The target is a lipid/polyisoprenoid-binding YceI-like domain-containing protein from Bacteroidota.

Target sequence: MKNKLILLTAMILIASAVIAQKKYSLDEANSKLTIEGTSSVHDWSMNSTIFSGTVLFETEENIPTSILDIKFSSKADKILSDNSIMDSKTHKALKAETHPDITFIFKSVKSYKKLKDAFSGEITGILSIAGKSKNITLSFSGKVHPSGAVNVKGVVPLKMTDFGVNPPTAMLGALKTGDDIKINYDFQFINQ

Starting minibinder: SIEETFDEEMDNYDLDDEEIELAKEQFKEMLENMPPADKMTKEEVKEAVEKLVEKIKKMEKENQ

A model of the two together, with the target as the first chain:
Amino acid sequence: MKNKLILLTAMILIASAVIAQKKYSLDEANSKLTIEGTSSVHDWSMNSTIFSGTVLFETEENIPTSILDIKFSSKADKILSDNSIMDSKTHKALKAETHPDITFIFKSVKSYKKLKDAFSGEITGILSIAGKSKNITLSFSGKVHPSGAVNVKGVVPLKMTDFGVNPPTAMLGALKTGDDIKINYDFQFINQ
Amino acid sequence: SIEETFDEEMDNYDLDDEEIELAKEQFKEMLENMPPADKMTKEEVKEAVEKLVEKIKKMEKENQ
């Protein structure tokens, strides 16, 4: 009788693990959002310098076990390079005056894996750029730091033309910008 | 400088004054619109000039 009670008590203690929903905010100062592309001459890069977001995680023992919601925004006219002429051309191509915000709105989790303090998966959502909205799937990997901060990173391959953004050309079309770009994100999220 | 390389390479082609002026305008626009172009090697500038001259000559034939 005592051994069955001890076993039942142990099973109850295991089953009482706390599942919580925790809202995390993007810490821009410790985050990076880089746009990389190609051309006939050299590869190029730009950085988003003003962006924000929130993630609502489902957690067990402060470890994310699922994603419940994401909101993300980046200012189109705050995507910058080391060249102000390139910046101006980019902001015009993105239609920054009429569509100042590039946004991602979460729809669903496609896959999610967790191992200790690390996690990875795929999500779907709506990406809006230059007044065009597209459903996308993006891959992520994340890790919980000892401080409780959560780092999430990934690469989003896009085509400029999918959003009505025409790759620039030069020298009467002899030199071209590649249509394919990669969005590299490396975000730190902190619990509110 | 890549500007000097461009000017030297242009001398290798049979261009009239209007063609030279168009080529110079296109090179300046490239530097302004494709900032990585300021890092081009001499060989890349030579190849770009060759392609530009081909485009100019092709446009002139199509307009005749």
């Amino acid at each position: 009788m005592k051994n069955k009670l001890i076993l039942l008590t142990a099973m109850i203690l295991i089953a009482s693990a706390v599942i919580a929903q925790k809202k995390y905010s993007l810490d821009e100062a410790n985050s990076k959002l880089t746009i990389e592309g190609t051309s006939s001459v050299h590869d190029w890069s730009m950085n988003s310098t003003i962006f924000s977001g929130t993630v609502l995680f489902e957690t067990e023992e402060n470890i994310p076990t699922s994603i419940l919601d994401i909101k993300f925004s980046s200012k189109a006219d705050k995507i910058l390079s080391d060249n102000s002429i390139m910046d101006s051309k980019t902001h015009k191509a993105l239609k920054a005056e009429t569509h100042p915000d590039i946004t991602f709105i979460f729809k669903s989790v496609k896959s999610y894996k967790k191992l200790k303090d690390a996690f990875s998966g795929e999500i779907t959502g709506i990406l809006s750029i230059a007044g065009k909205s597209k459903n996308i799937t993006l891959s992520f990997s994340g890790k919980v730091h000892p401080s409780g901060a959560v780092n999430v990173k990934g690469v989003v391959p896009l085509k400029m033309t999918d959003f009505g953004v025409n790759p620039p050309t030069a020298m009467l079309g002899a030199l071209k910008t590649g249509d394919d770009i990669k969005i590299n994100y490396d975000f730190q999220f902190i619990n509110q | 400088s890549i500007e000097e390389t461009f000017d030297e390479e242009m001398d290798n082609y049979d261009l009239d004054d209007e063609e030279i002026e168009l080529a110079k305008e296109q090179f300046k626009e490239m530097l302004e619109n494709m900032p990585p172009a300021d890092k081009m090697t001499k060989e890349e500038v030579k190849e770009a000039v060759e392609k530009l001259v081909e485009k100019i000559k092709k446009m002139e034939k199509e307009n005749q």

Every structure and binding outcome here comes from computation rather than from experiment.

## Step 1: P35→H + M59→T

The predicted binding call for P35→H + M59→T is a loss. The first edit replaces a rigid proline in the binder's loop, and the second puts a small polar residue in helix 3. Neither the starting design nor this variant can be placed reliably on the target, so contacts cannot explain the difference. The starting design remains the baseline.

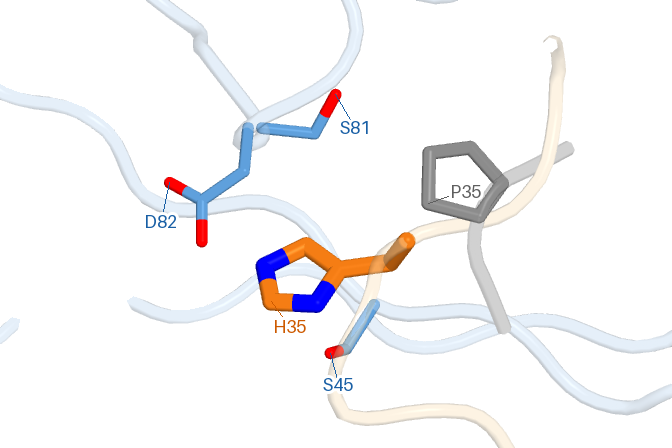
P35→H near target S45, S81 and D82, with the old binder laid onto the new pose; the old side chain is gray, the new one orange and target residues blue. These views use one predicted model apiece and draw its polar contacts as dashes; the description keeps to bonds found in a majority of the models.

## Step 2: E32→F + P35→M

Here is how the E32→F + P35→M variant comes out: it is predicted to bind worse. Both edits add hydrophobic surface, in helix 2 and the following loop. Such surface generally helps when it can be buried against a partner, and the binder's position remains uncertain. Neither edit is kept.

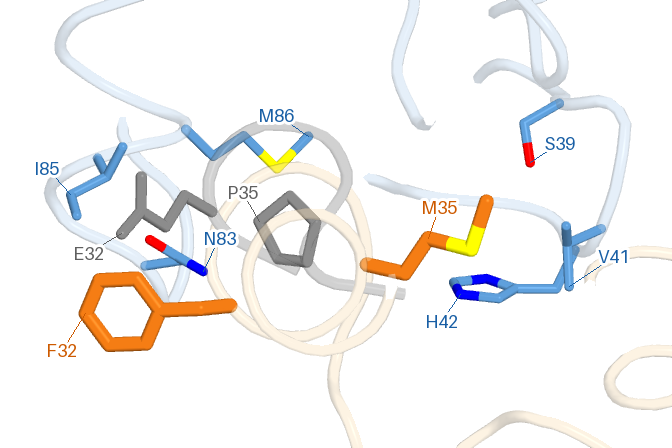
E32→F + P35→M, with target S39, V41, H42, N83, I85 and M86.

## Step 3: E44→H + L52→I

The binder with E44→H + L52→I is expected to bind less avidly than the baseline. Helix 3 loses a negative charge and gains a beta-branched residue, a shape that helices tolerate less well than leucine. With no dependable docking, we cannot tell whether either matters. The baseline stands.

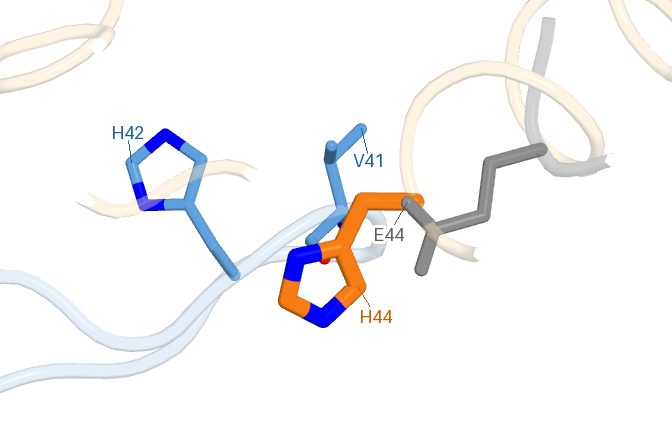
E44→H, with target V41 and H42.

## Step 4: E44→Y + A48→F

The E44→Y + A48→F variant shows reduced predicted binding. These edits put aromatic rings one turn apart on the same face of helix 3. The added bulk does not settle the binder onto the target, and both are dropped.

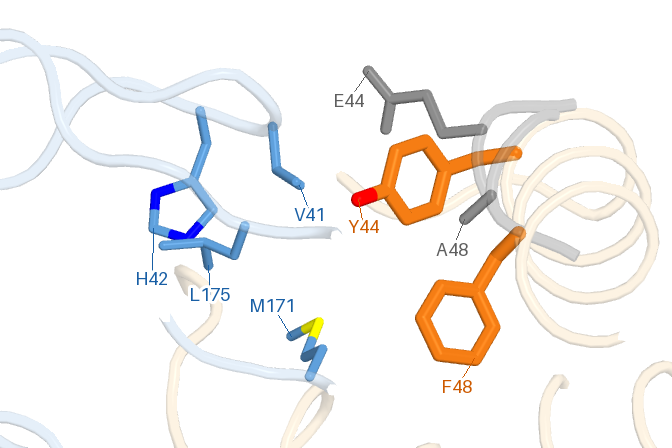
E44→Y + A48→F, with target V41, H42, M171 and L175.

## Step 5: E32→H + P36→D + A48→V

For E32→H + P36→D + A48→V, the computed binding call is a loss. The loop gains an acid, helix 2 loses one, and helix 3 gains a little bulk. The complex is still too uncertain to interpret, so we stay with the starting design.

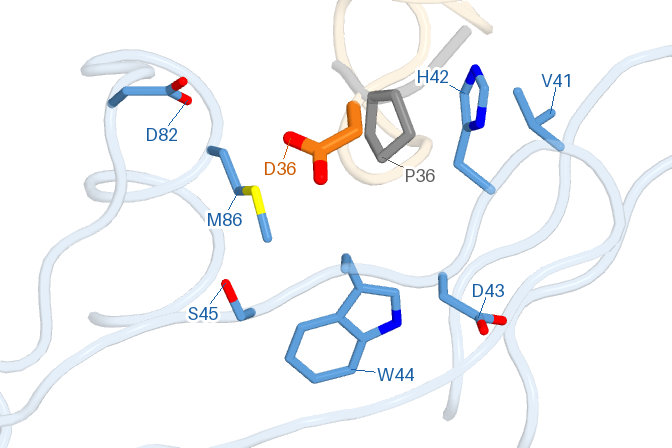
P36→D, with target V41, H42, D43, W44, S45, D82 and M86.

## Step 6: M34→Y + P36→L

Now take the M34→Y + P36→L variant: it is predicted to bind far better. For the first time, the binder has a well-defined position. Its Y34 lies against P168, T169, A170 and L175 in a target loop, and hydrogen-bonds to the target's T177 and K176 backbone. Its L36 nestles against target V41, W44 and M86.

Tyrosine offers a broad ring with a polar tip, while leucine suits a greasy patch. Together they plausibly anchor the loop, though we cannot divide the credit. Both enter the baseline.

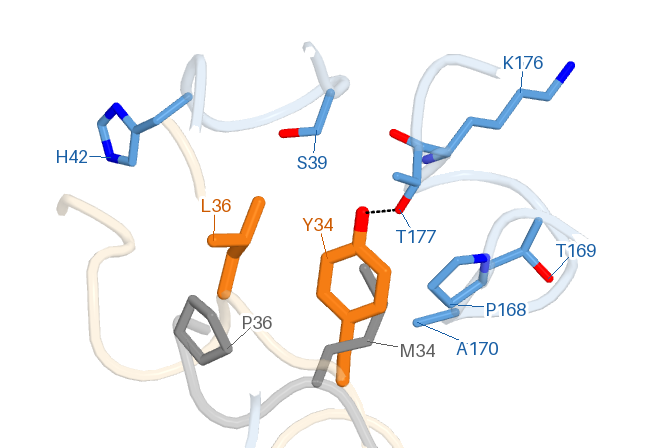
M34→Y + P36→L, with the old binder laid onto the new pose and target S39, H42, P168, T169, A170, K176 and T177 drawn.

## Step 7: A48→Y + K55→L

With A48→Y + K55→L, the binder is expected to bind far less avidly than the baseline. Before the edits, helix 3 sets A48 against target M171 and L175, and K55 against target L172 and G173. Afterward, the defined arrangement is gone. An alanine that already touches the target may leave little room for a ring, although losing the lysine could also matter. Both edits are discarded.

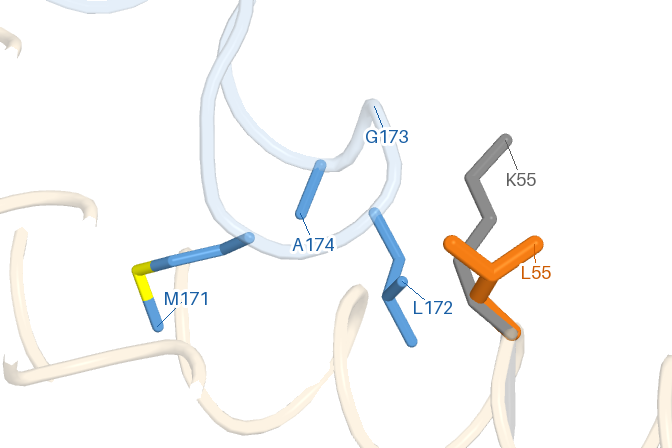
K55→L near target M171, L172, G173 and A174, with the variant laid onto the earlier design's pose.

## Step 8: F6→I + E32→Q

The F6→I + E32→Q variant shows sharply reduced binding in the model. In the baseline, F6 of helix 1 only grazes target M171, and E32 only grazes target I85, yet the variant has no reliable placement. Such faint contacts do not explain so large a drop. An effect on the binder's own fold is possible, and the baseline is unchanged.

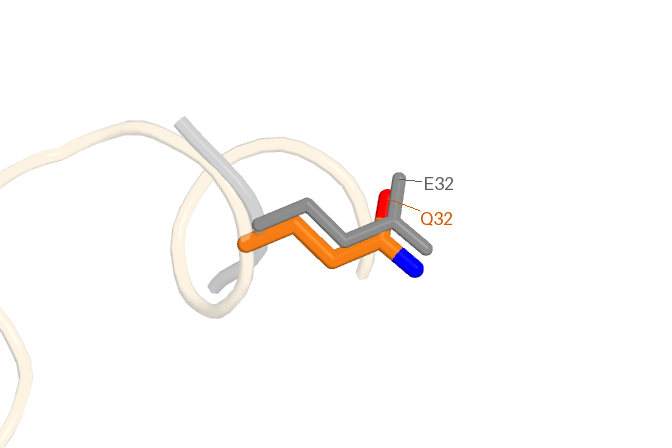
E32→Q, with no target residue close enough to be drawn.

## Step 9: P35→R + L36→Y + K39→R

The predicted call for P35→R + L36→Y + K39→R is a large loss. All three positions are working parts of the binder's loop. P35 rests on target M86, K89 and P168, and L36 covers the hydrophobic patch at target W44. K39 touches target H42, hydrogen-bonds to it through the backbone, and forms a salt bridge with target D82.

The variant no longer docks convincingly. Larger side chains may crowd the site, or the loop may need proline's stiffness. None of these edits is kept.

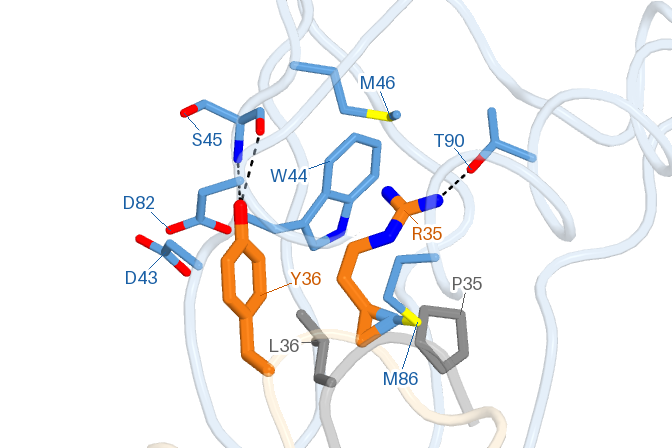
P35→R + L36→Y, with target D43, W44, S45, M46, D82, M86 and T90.

## Step 10: L31→Y + K39→E

Here is the result for the L31→Y + K39→E variant: it is predicted to bind worse. Position 31, in helix 2, makes no lasting target contact either way. E39 still touches target H42 and hydrogen-bonds to it and to target N83, but the salt bridge to D82 disappears.

Elsewhere, the binder's L36 gains contact with target H42, while its F27 leaves target M171 and its Y34 loses the bond to target T177. These shifts, or an acid placed near D82, may account for the decline. The baseline holds.

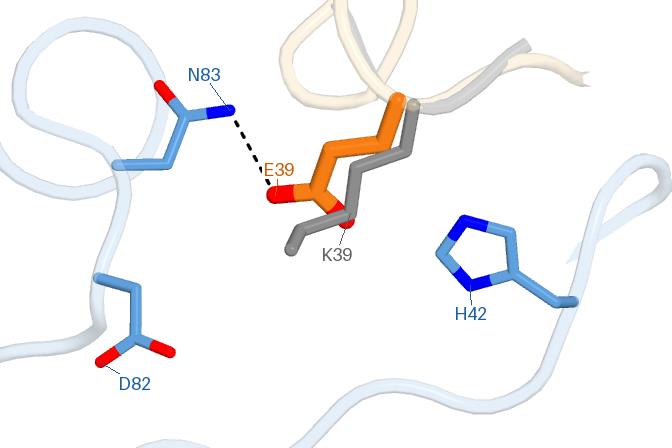
K39→E, with target H42, D82 and N83.

## Step 11: Q26→E + K39→T

The binder carrying Q26→E + K39→T is expected to bind more avidly than the baseline. In helix 2, E26 does what glutamine did, touching target M171 and L172 and hydrogen-bonding to the L172 backbone. T39 hydrogen-bonds to target H42 and sits against target N83. The binder's E32 and Y34 gain backbone hydrogen bonds with target K89, while its P35 slips off target M86.

The salt bridge to D82 is lost here too, so it is dispensable. A short, neutral, polar residue may simply fit position 39 better, though threonine is not tested alone. Both edits carry forward.

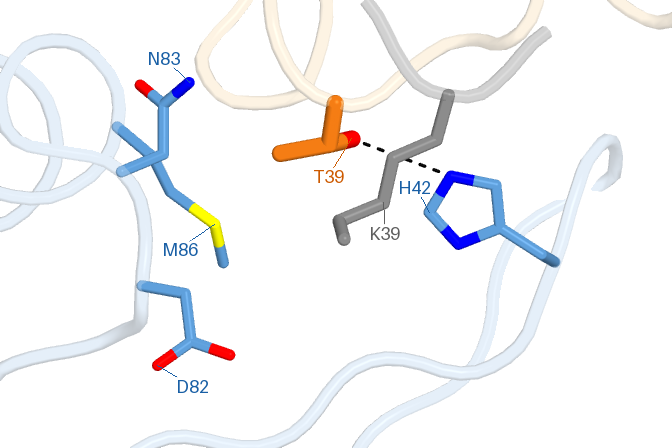
K39→T, with target H42, D82, N83 and M86.

## Step 12: L15→V + M40→L + V49→T

The L15→V + M40→L + V49→T variant shows improved predicted binding. Loop position 15 has no persistent target contact, and position 49 in helix 3 only brushes target M171, before and after. In the main binding loop, M40 touched target V41 and L175, whereas L40 keeps only L175.

The binder's E26 also loses its contact with target M171 and its bond to the L172 backbone, and Y34 loses its bond to target K89. The contacts therefore do not explain the gain. All three edits join the baseline.

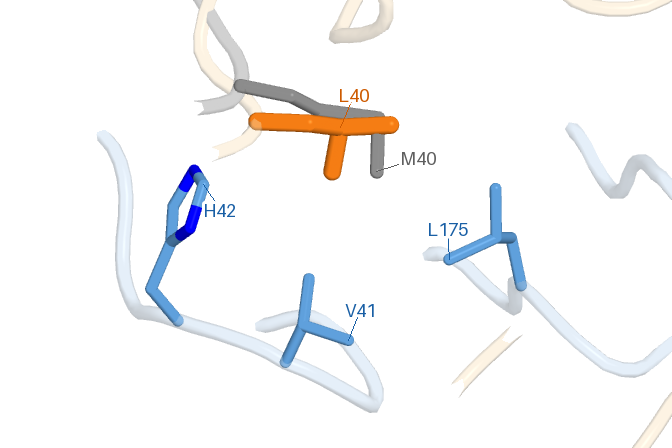
M40→L, with target V41, H42 and L175.

## Step 13: F6→W + E26→D

For F6→W + E26→D, the modelled binding call is a loss. W6 presses more fully on target M171 than phenylalanine did, and D26 keeps glutamate's contact with target L172, so nothing obvious is missing. Aspartate is shorter and a poorer helix former, and tryptophan may strain the fold. Either could be responsible, and both are dropped.

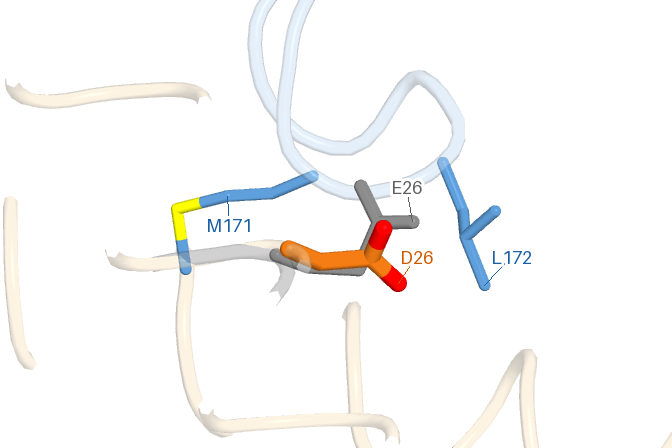
E26→D, with target M171 and L172.

## Step 14: E26→R + D38→Q

Consider the E26→R + D38→Q variant: it is predicted to bind better. R26 stays against target L172 despite the reversed charge, suggesting that a long carbon stem may be what this contact uses. In the loop, D38 only skimmed target N83 and I85, whereas Q38 lies properly against N83. Glutamine's extra reach, or the removal of two acids, may help. Both edits become part of the baseline.

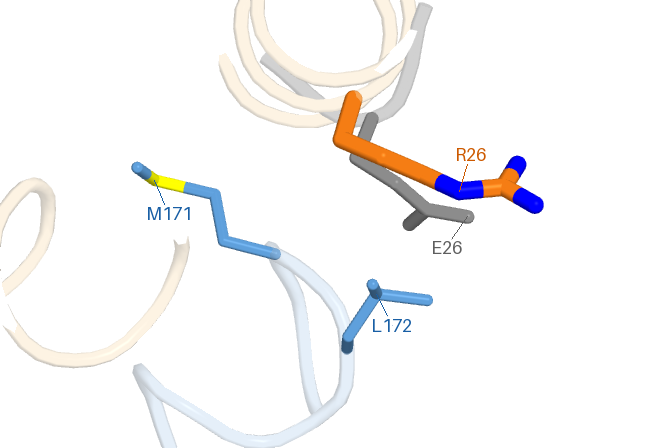
E26→R, with target M171 and L172.

## Step 15: Y34→W + E50→K

The binder with Y34→W + E50→K is expected to bind about as avidly as the baseline. W34 retains tyrosine's contacts with target P168, T169, A170 and L175 and the hydrogen bond to T177, and adds one to the P168 backbone. Position 50, in helix 3, has no sustained target contact in either form. The site appears to accept either ring, but with no clear gain the baseline stays.

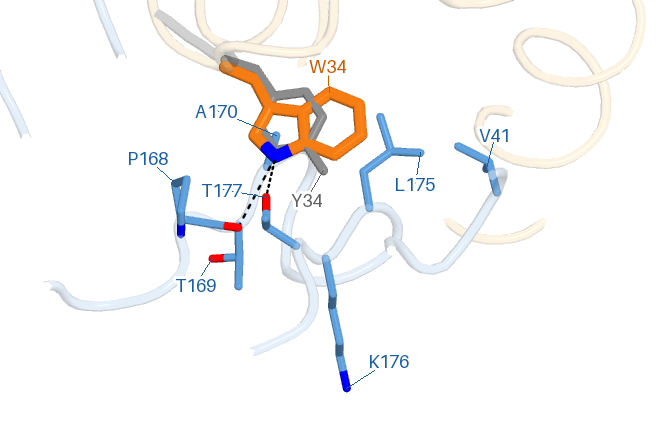
Y34→W, with target V41, P168, T169, A170, L175, K176 and T177.

## What this target wants

The best design is the one from step 14, with a confidently modelled interface and far better predicted binding than the start. It carries L15→V + Q26→R + M34→Y + P36→L + D38→Q + K39→T + M40→L + V49→T.

Final sequence: SIEETFDEEMDNYDVDDEEIELAKERFKEMLENYPLAQTLTKEEVKEATEKLVEKIKKMEKENQ

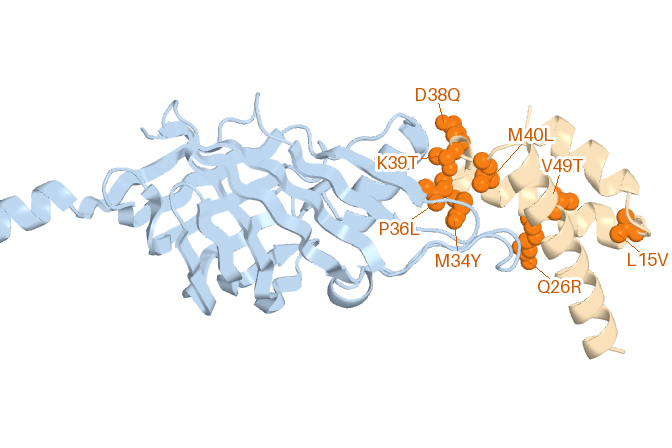
The whole final complex, with the target pale blue, the binder pale orange and side chains that differ from the start as orange spheres.

The predictions favor a binder loop with two anchors: tyrosine, or apparently tryptophan, at 34 against the target's P168–T177 loop, and leucine at 36 against target W44 and M86. Between them, the binder's P35 meets target K89 and P168. Neutral polar residues suit the neighboring surface, with glutamine at 38 against target N83 and threonine at 39 bonding to target H42.

The rest of the interface mainly clasps the target's hydrophobic A170–L175 stretch. The binder uses nonpolar F27, M30, L40, A48 and L52 there, along with the long side chains of R26, K51 and K55, while its E44 rests on target V41 and H42.

The predictions disfavor variants that replace P35, enlarge A48, put aspartate or tyrosine at 36, place a charge at 39, shorten 26 to aspartate, or alter F6, E32 or E44. Because edits always come in groups, these are cautions about combinations more than verdicts on single residues. Added bulk or extra contacts alone are a poor guide to predicted binding.